# Mutating a minibinder against a Chloroflexota RNase H domain

The target is an RNase H type-1 domain-containing protein from a Chloroflexota bacterium.

Target sequence: MEATLYFDGGIREGIMAYGWLLCNSDDESEVIASGHRTCGTGTSNIAEYRALIAGLQGSLKTGVDIIHIIGDSQLVVKQVTKAFKVNKPELKRHRNRVLELLEQLEDFTIKWVPRRKNKRADALVNEVFERRKGKCSKQKRKRHRKDLRQRS

Starting minibinder: QNEFFRFTEIEKEVVRLRKEVIQKIEGNPKASSELRPILEEIFDLFMEGKLSSEETLALFKKILAALQ

Computed backbone of the complex, before any changes:
């Protein structure tokens, strides 16, 4: 069976989050596994790498051995495919971890796409952040009236 | 813009053997501190196309044999 892994990472207010889903390549409405969560503080590039790492780890647990990987991070795809040299040690460690996971697959492909073609993974990331914003949006409306009168 | 990439079987073996060396030194802080920079440099040269897959495998095999 062939599967397709979508991954996405993001950062808002210094907090990284990721989302991934593994679908049957012949019927992408069939989600085999998925995950999303906050994953610490860092950069958007590290968040993207952590999304890919988490997605590969989750995919390997399903026993699927041929995976088509899709993300909207050009940097991650190009660093993994040797098109970009990697100089920063933290990025190297994450790239090398991805390669260790990819080696365990019988076969894979990887490509980047525009964000509009990665909507479900993007939605998982947004869901993590919206849970935090839901609380903040209520406080923001109250705070907006308060801000007009100066803070104490 | 779509990028396609596949490991050859020999490239998979390079990545696998590197992981095996790392796992073997993980319980030995002295070996880990001495060998991790060397493994990193060898693997960087491999990823940059400056070492062949065969040369890289041979280096990792020698390191692994020395750890026995």
């Amino acid at each position: 069976m062939e599967a397709t892994l979508y991954f996405d990472g993001g950062i808002r207010e210094g907090i990284m989050a990721y989302g991934w889903l593994l679908c049957n390549s012949d019927d992408e409405s069939e989600v085999i596994a998925s995950g999303h969560r906050t994953c610490g503080t860092g950069t958007s590039n590290i968040a993207e790498y952590r999304a890919l790492i988490a997605g590969l780890q989750g995919s390997l647990k399903t026993g699927v051995d041929i995976i088509h990987i899709i993300g909207d991070s050009q940097l991650v795809v190009k660093q993994v495919t040797k098109a970009f040299k990697v100089n920063k040690p933290e990025l190297k460690r994450h790239r090398n971890r991805v390669l260790e996971l990819l080696e365990q697959l019988e076969d894979f492909t990887i490509k980047w796409v525009p964000r509009r073609k990665n909507k479900r993974a993007d939605a998982l990331v947004n869901e993590v952040f919206e849970r935090r914003k839901g609380k903040c949006s209520k406080q923001k409306r109250k705070r907006h009236r308060k801000d007009l009168r100066q803070r104490s | 813009q779509n990028e396609f990439f596949r490991f050859t079987e020999i490239e998979k073996e390079v990545v696998r053997l590197r992981k095996e060396v790392i796992q073997k030194i993980e319980g030995n802080p002295k070996a880990s501190s001495e060998l991790r920079p060397i493994l990193e440099e060898i693997f960087d040269l491999f990823m940059e196309g400056k070492l062949s897959s065969e040369e890289t495998l041979a280096l990792f095999k020698k390191i692994l044999a020395a750890l026995q």

All the structures and effects described here are predictions from models, and none has been checked by experiment.

## Design 1: p.Phe4Trp

With p.Phe4Trp, predicted binding is stronger. In the binder's N-terminal loop, Phe4 rests against the target's Thr109. Tryptophan keeps that contact and adds His68, Ile70, Ile110 and Lys111, suggesting that its larger double ring covers more of the target's β-sheet. Elsewhere, binder Arg6 gains contact with target Thr109, and binder Lys12 forms a salt bridge with target Asp107. This design becomes the parent.

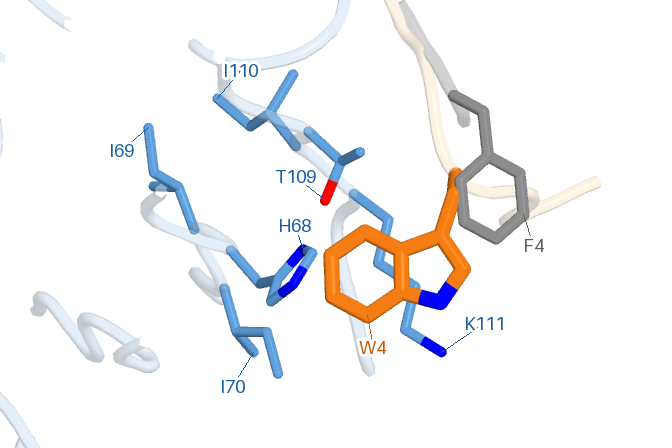
The p.Phe4Trp site, with the old side chain in gray, the new one in orange and target residues, including His68, Ile70, Thr109 and Lys111, in blue. These views use one predicted model apiece and draw its polar contacts as dashes; the discussion ignores those that don't recur across predictions.

## Design 2: p.Arg18Tyr

The mutation p.Arg18Tyr weakens the modelled interaction. Arg18, in the binder's first helix, forms a salt bridge with the target's Glu100, whereas tyrosine only grazes target Asn96. A neutral ring probably cannot make up for the lost charge pair, and the parent keeps its arginine.

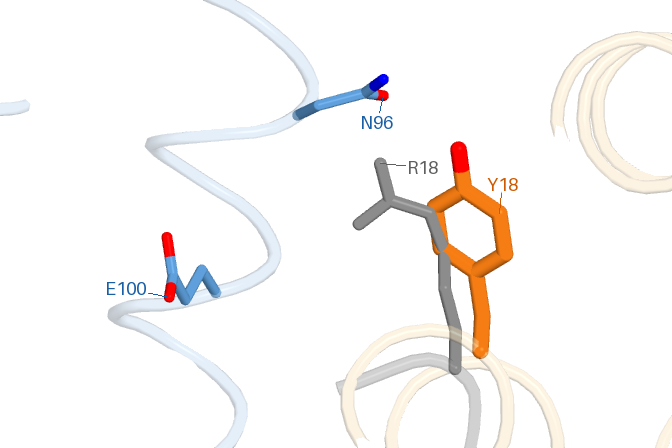
A close-up of p.Arg18Tyr with target Asn96 and Glu100.

## Design 3: p.Glu3Pro

The loop mutation p.Glu3Pro is predicted to be tolerated, with no real gain or loss. Both glutamate and proline make only glancing contact with the target's Ile110 and Lys111, so there seems to be little at stake in removing the charge or restricting the backbone here. The parent is unchanged.

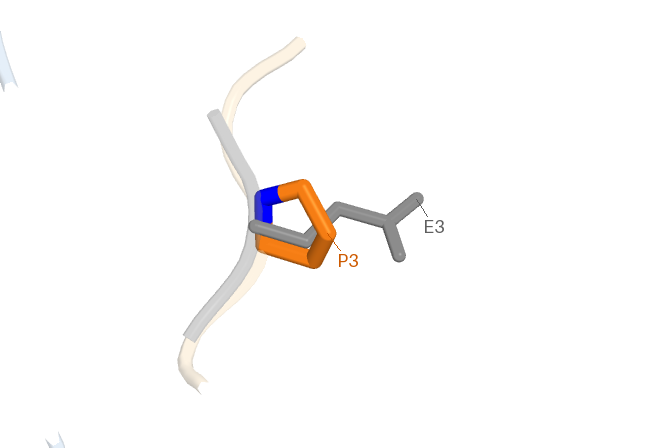
The p.Glu3Pro site, with no target residue near enough to be drawn.

## Design 4: p.Phe5Met + p.Phe43Met

Predicted binding is much weaker with p.Phe5Met + p.Phe43Met. In the binder's loop, Met5 preserves the backbone hydrogen bond to target Ile110 and the contact with Thr81, but loses Phe5's packing against Ile110. In the second helix, Phe43 lies against target Asn96 and Leu99, while Met43 just brushes Asn96.

Binder Phe46 gains contact with target Lys82, but binder Val15 and Arg16 lose their contacts with target Leu99 and Glu103, respectively. Flexible chains may fill these sites less well than flat rings, although the damage cannot be divided between the two mutations. Neither is kept.

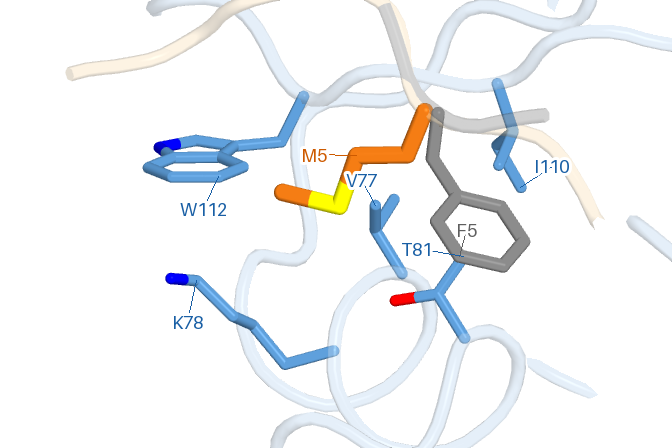
The p.Phe5Met mutation beside target Thr81, Ile110 and Trp112.

## Design 5: p.Phe7Val

The change p.Phe7Val is predicted to be very damaging. From the binder's loop, Phe7 touches both Leu99 on a target helix and Phe108 on a target strand. Valine reaches only Phe108, so it appears too short to span this hydrophobic patch.

The binder also loses Lys12's salt bridge to target Asp107 and Arg16's contact with target Glu103. New contacts from binder Phe5 to target Val77 and binder Val15 to target Glu100 do not compensate, and Phe7 stays.

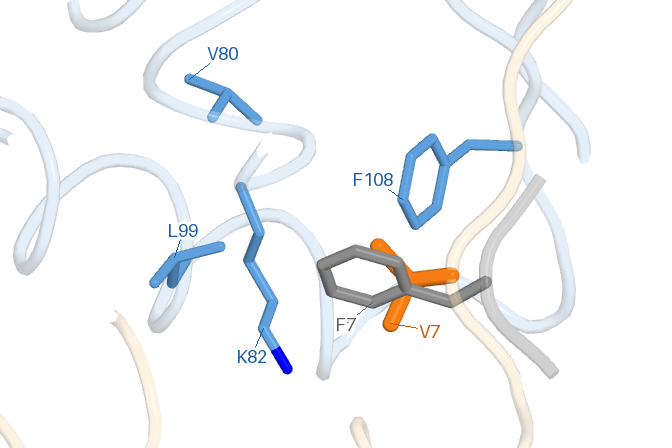
A view of p.Phe7Val with target Val80, Lys82, Leu99 and Phe108.

## Design 6: p.Glu3Gln

With p.Glu3Gln, predicted binding is essentially unchanged. Glutamine keeps the shape of glutamate without its charge and skims the same target residues, Ile110 and Lys111. Together with the proline result, this suggests that the binder's third side chain contributes little. The parent stays as it is.

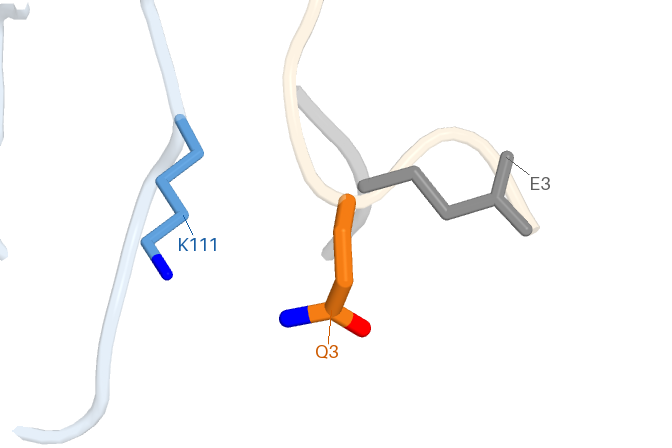
The p.Glu3Gln mutation near target Lys111.

## Design 7: p.Phe43Glu

The modelled interaction gets far weaker with p.Phe43Glu. Binder Phe43 normally covers target Asn96 and Leu99, but the mutant cannot be placed reliably on the target, so its contacts are unknown. One likely problem is the cost of burying a carboxylate against a leucine. The mutation is dropped.

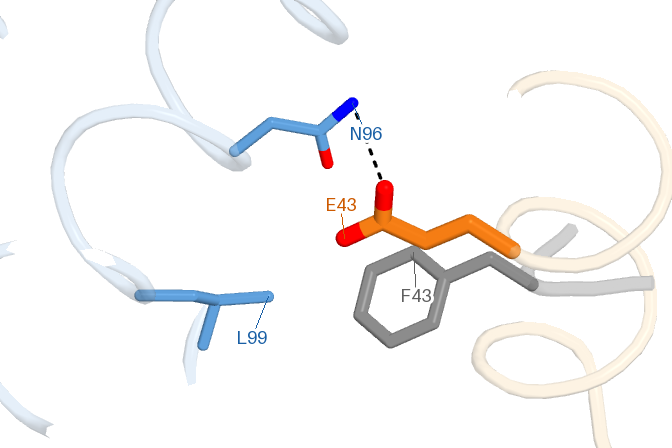
The p.Phe43Glu site with target Asn96 and Leu99.

## Design 8: p.Asp44Phe

Introducing p.Asp44Phe is predicted to be severely damaging. Asp44, in the binder's second helix, sits against target Lys92 and forms a salt bridge with it. Phenylalanine removes the negative charge and adds bulk, and either change could be responsible. The mutant's position on the target is too uncertain to say more, and the parent retains Asp44.

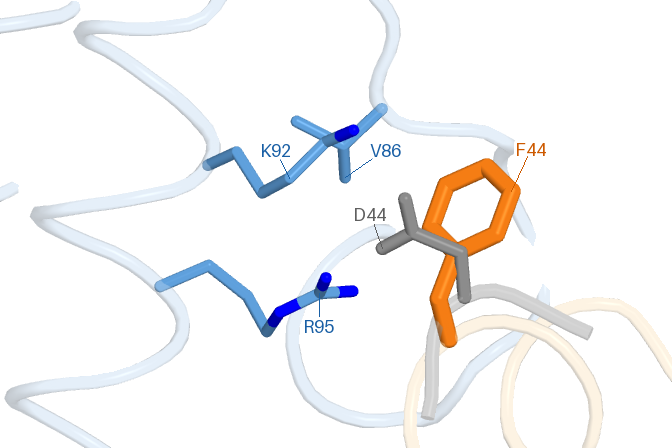
A close-up of p.Asp44Phe with target Val86, Lys92 and Arg95.

## Design 9: p.Arg6Ile

Predicted binding is weaker with p.Arg6Ile. The binder's loop arginine pairs with target Asp107 and leans on Thr109, while isoleucine makes no lasting contact with the target. Binder Trp4 also loses touch with target His68, Ile70 and Ile110, which suggests that Arg6 helps hold the loop against the sheet. Arginine remains in the parent.

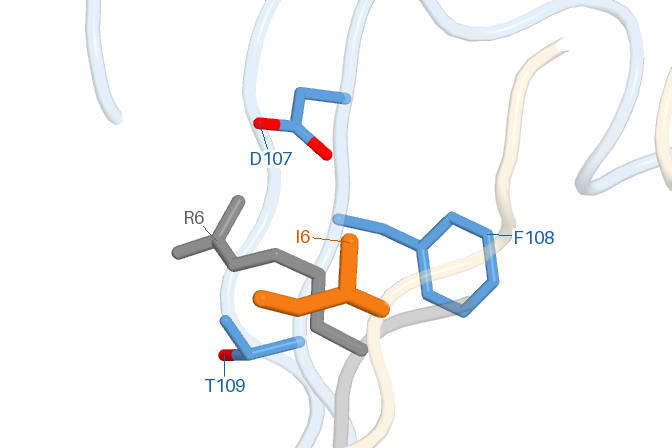
The p.Arg6Ile mutation opposite target Asp107, Phe108 and Thr109.

## Design 10: p.Glu11Asp

The conservative swap p.Glu11Asp weakens predicted binding. Both acids form a salt bridge from the binder's first helix to target Lys82, so the contacts do not explain the difference. Aspartate's shorter reach or lower helix propensity might matter. The parent keeps glutamate.

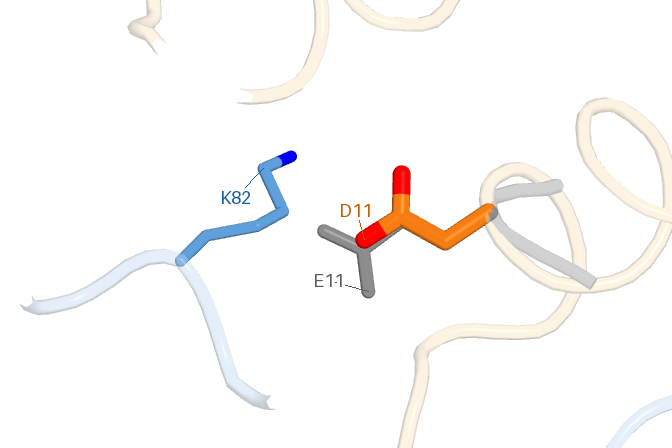
The p.Glu11Asp site with target Lys82.

## Design 11: p.Arg18Leu

With p.Arg18Leu, the modelled interaction gets much weaker. The binder again loses its salt bridge to target Glu100, and leucine finds no consistent contact to replace it. Since an aromatic and an aliphatic replacement both fall short, this site probably calls for arginine's charge and reach. Arg18 is retained.

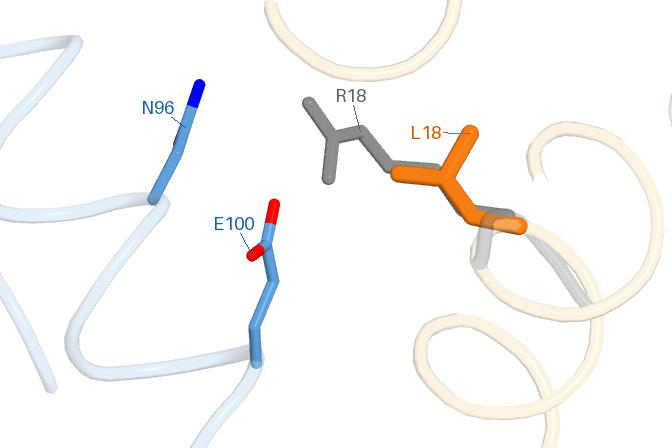
A view of p.Arg18Leu with target Asn96 and Glu100.

## Design 12: p.Val15Ile

The mutation p.Val15Ile is predicted to be advantageous. In the binder's first helix, valine and isoleucine both nestle against target Leu99 and Glu103, so no new partner accounts for the gain. The extra carbon may fill the space more snugly, and isoleucine is also somewhat better suited to a helix. This design, carrying Trp4 and Ile15, is the new parent.

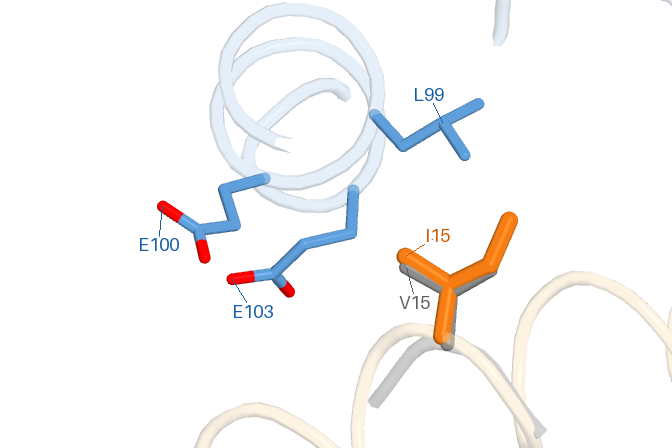
The p.Val15Ile mutation beside target Leu99, Glu100 and Glu103.

## Design 13: p.Phe43Leu

The modelled interaction gets weaker with p.Phe43Leu. Like the phenylalanine it replaces in the binder, leucine contacts target Asn96 and Leu99, so the loss is not evident from the partners alone. A broad ring plausibly covers them more fully, which would also fit the glutamate result and the design containing Met43. Phe43 stays.

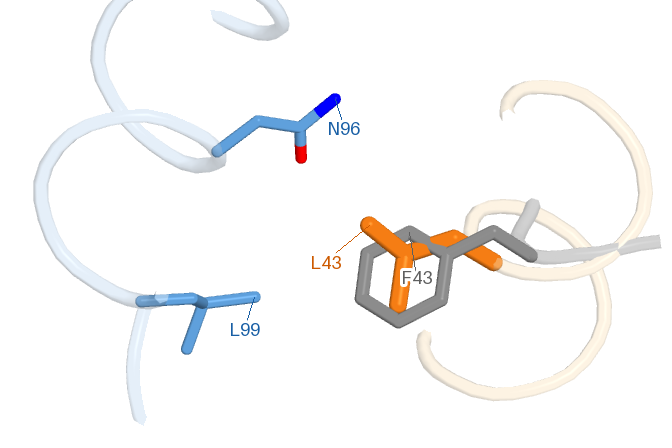
A close-up of p.Phe43Leu with target Asn96 and Leu99.

## Design 14: p.Lys12Met

Predicted binding gets stronger with p.Lys12Met. This position in the binder's first helix gives up a salt bridge to target Asp107 and instead makes contact with target Glu103 and Phe108. An exposed salt bridge competes with water and can be worth little, so laying a nonpolar chain against Phe108 may be the better trade. Met12 joins Trp4 and Ile15 in the parent.

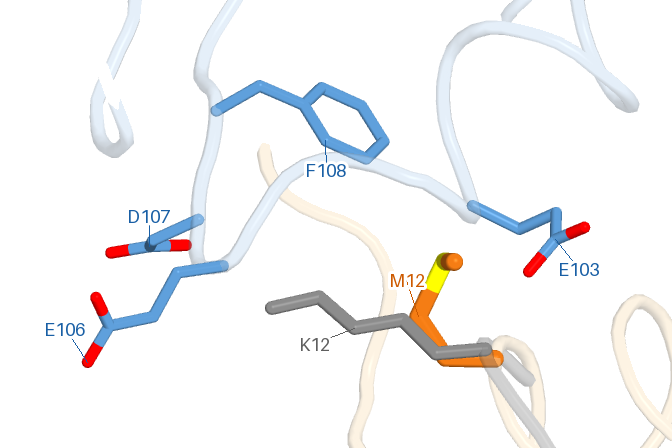
The p.Lys12Met site with target Glu103, Asp107 and Phe108.

## Design 15: p.Arg16His

The change p.Arg16His is predicted to be tolerated, leaving the design about level with its parent. Arg16, in the binder's first helix, rests against target Glu103. Histidine maintains that contact and adds a hydrogen bond to the same residue, perhaps one that merely replaces a bond to water. The mutation is not carried forward.

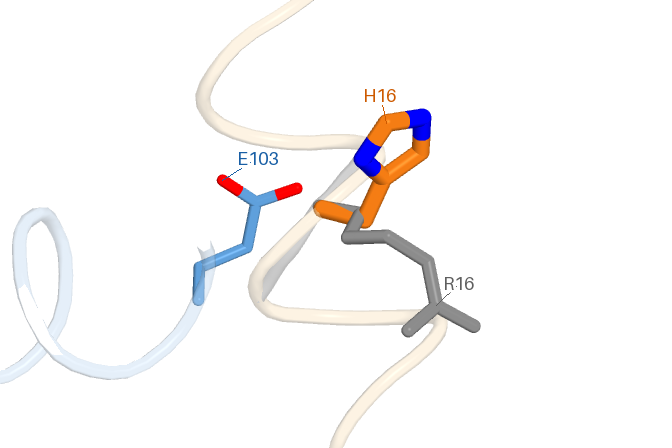
The p.Arg16His mutation next to target Glu103.

## Design 16: p.Glu3Ile + p.Glu11Asp

Together, p.Glu3Ile + p.Glu11Asp give weaker predicted binding. The contacts hardly change: binder Ile3 grazes target Ile110 and Lys111, and binder Asp11 still pairs with target Lys82. Asp11 is the likelier cause because it was unfavorable by itself in an earlier parent, though Ile3 has not been tried alone. Neither mutation is adopted.

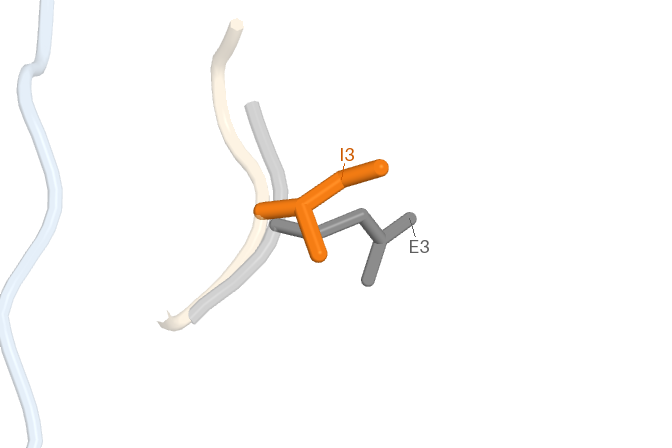
The p.Glu3Ile site, where no target residue lies close enough to be shown.

## Design 17: p.Trp4Tyr

The mutation p.Trp4Tyr is predicted to be highly damaging. Tyrosine in the binder's loop holds on to target Thr109 and Lys111 but loses His68, Ile70 and Ile110. As with the original phenylalanine, a single ring seems unable to cover the surface that tryptophan does. Trp4 stays in the parent.

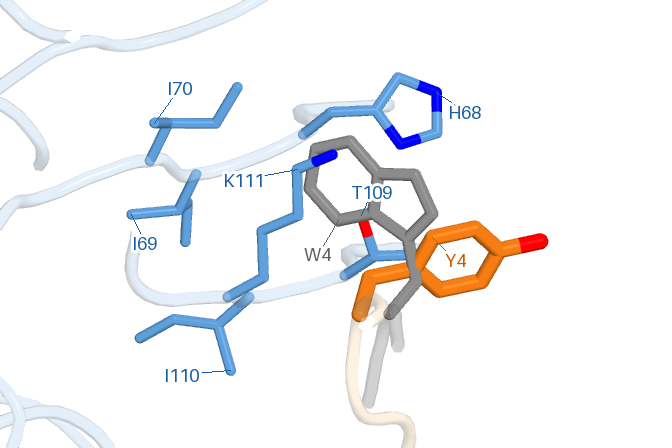
A view of p.Trp4Tyr with target His68, Ile70, Thr109, Ile110 and Lys111.

## Design 18: p.Lys19Val + p.Gly27Arg

With p.Lys19Val + p.Gly27Arg, the modelled interaction gets stronger. Both positions are in the binder's first helix. Lys19 forms a salt bridge with target Glu103, whereas Val19 tucks against Glu100 and Glu103. Position 27 has no persistent target contact as either glycine or arginine, and elsewhere binder Glu40 gains a hydrogen bond to target Asn96.

Valine may fit well against the glutamates' nonpolar stems, and replacing glycine may steady the helix. Neither mutation was tried alone, so the credit stays with the pair, and both are carried forward.

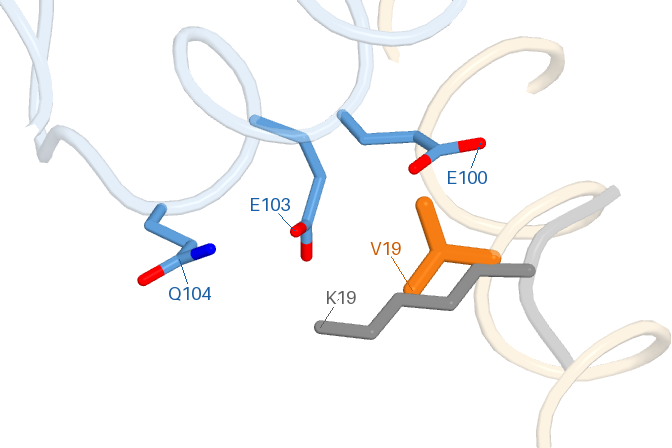
The p.Lys19Val mutation beside target Glu100, Glu103 and Gln104.

## The resulting binder

The best design overall is design 18, which carries p.Phe4Trp + p.Lys12Met + p.Val15Ile + p.Lys19Val + p.Gly27Arg. Its predicted binding is much stronger than that of the starting binder, and its interface is modelled with confidence.

Final sequence: QNEWFRFTEIEMEVIRLRVEVIQKIERNPKASSELRPILEEIFDLFMEGKLSSEETLALFKKILAALQ

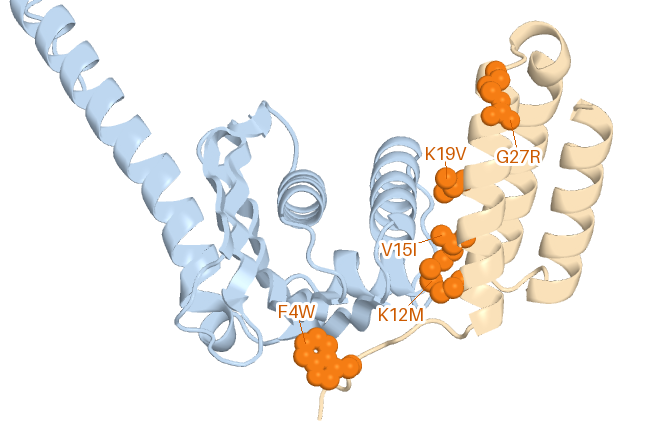
The whole final complex, with the target in pale blue, the binder in pale orange and the side chains that differ from the start as orange spheres.

## What this target wants from a binder

Along the target's sheet, the predictions favor a large aromatic at binder position 4, where tryptophan spans His68, Ile70 and Thr109 through Lys111. Beside it, binder Phe5 packs against target Thr81 and Ile110 and makes a backbone hydrogen bond to the latter.

Around target Leu99 and Phe108, they favor ample hydrophobic side chains on the binder: phenylalanine at 7 and 43, methionine at 12 and isoleucine at 15. Binder Met47 also touches Leu99, but was never varied. Val19 and Arg27 are supported only as a pair.

Surrounding this patch, the favored charge pairs are binder Arg6 with target Asp107, Glu11 with Lys82, Arg18 with Glu100, and Asp44 with Lys92 and, in the final model, Arg95. Not every salt bridge is needed, as Met12 shows. Binder position 3 accepts proline or glutamine, and position 16 accepts histidine, without predicted benefit.

The predictions argue against shrinking the binder's aromatics at 4, 7 and 43, placing an acid at 43, shortening Glu11 to aspartate, or trading the charges at 6, 18 and 44 for hydrophobic side chains.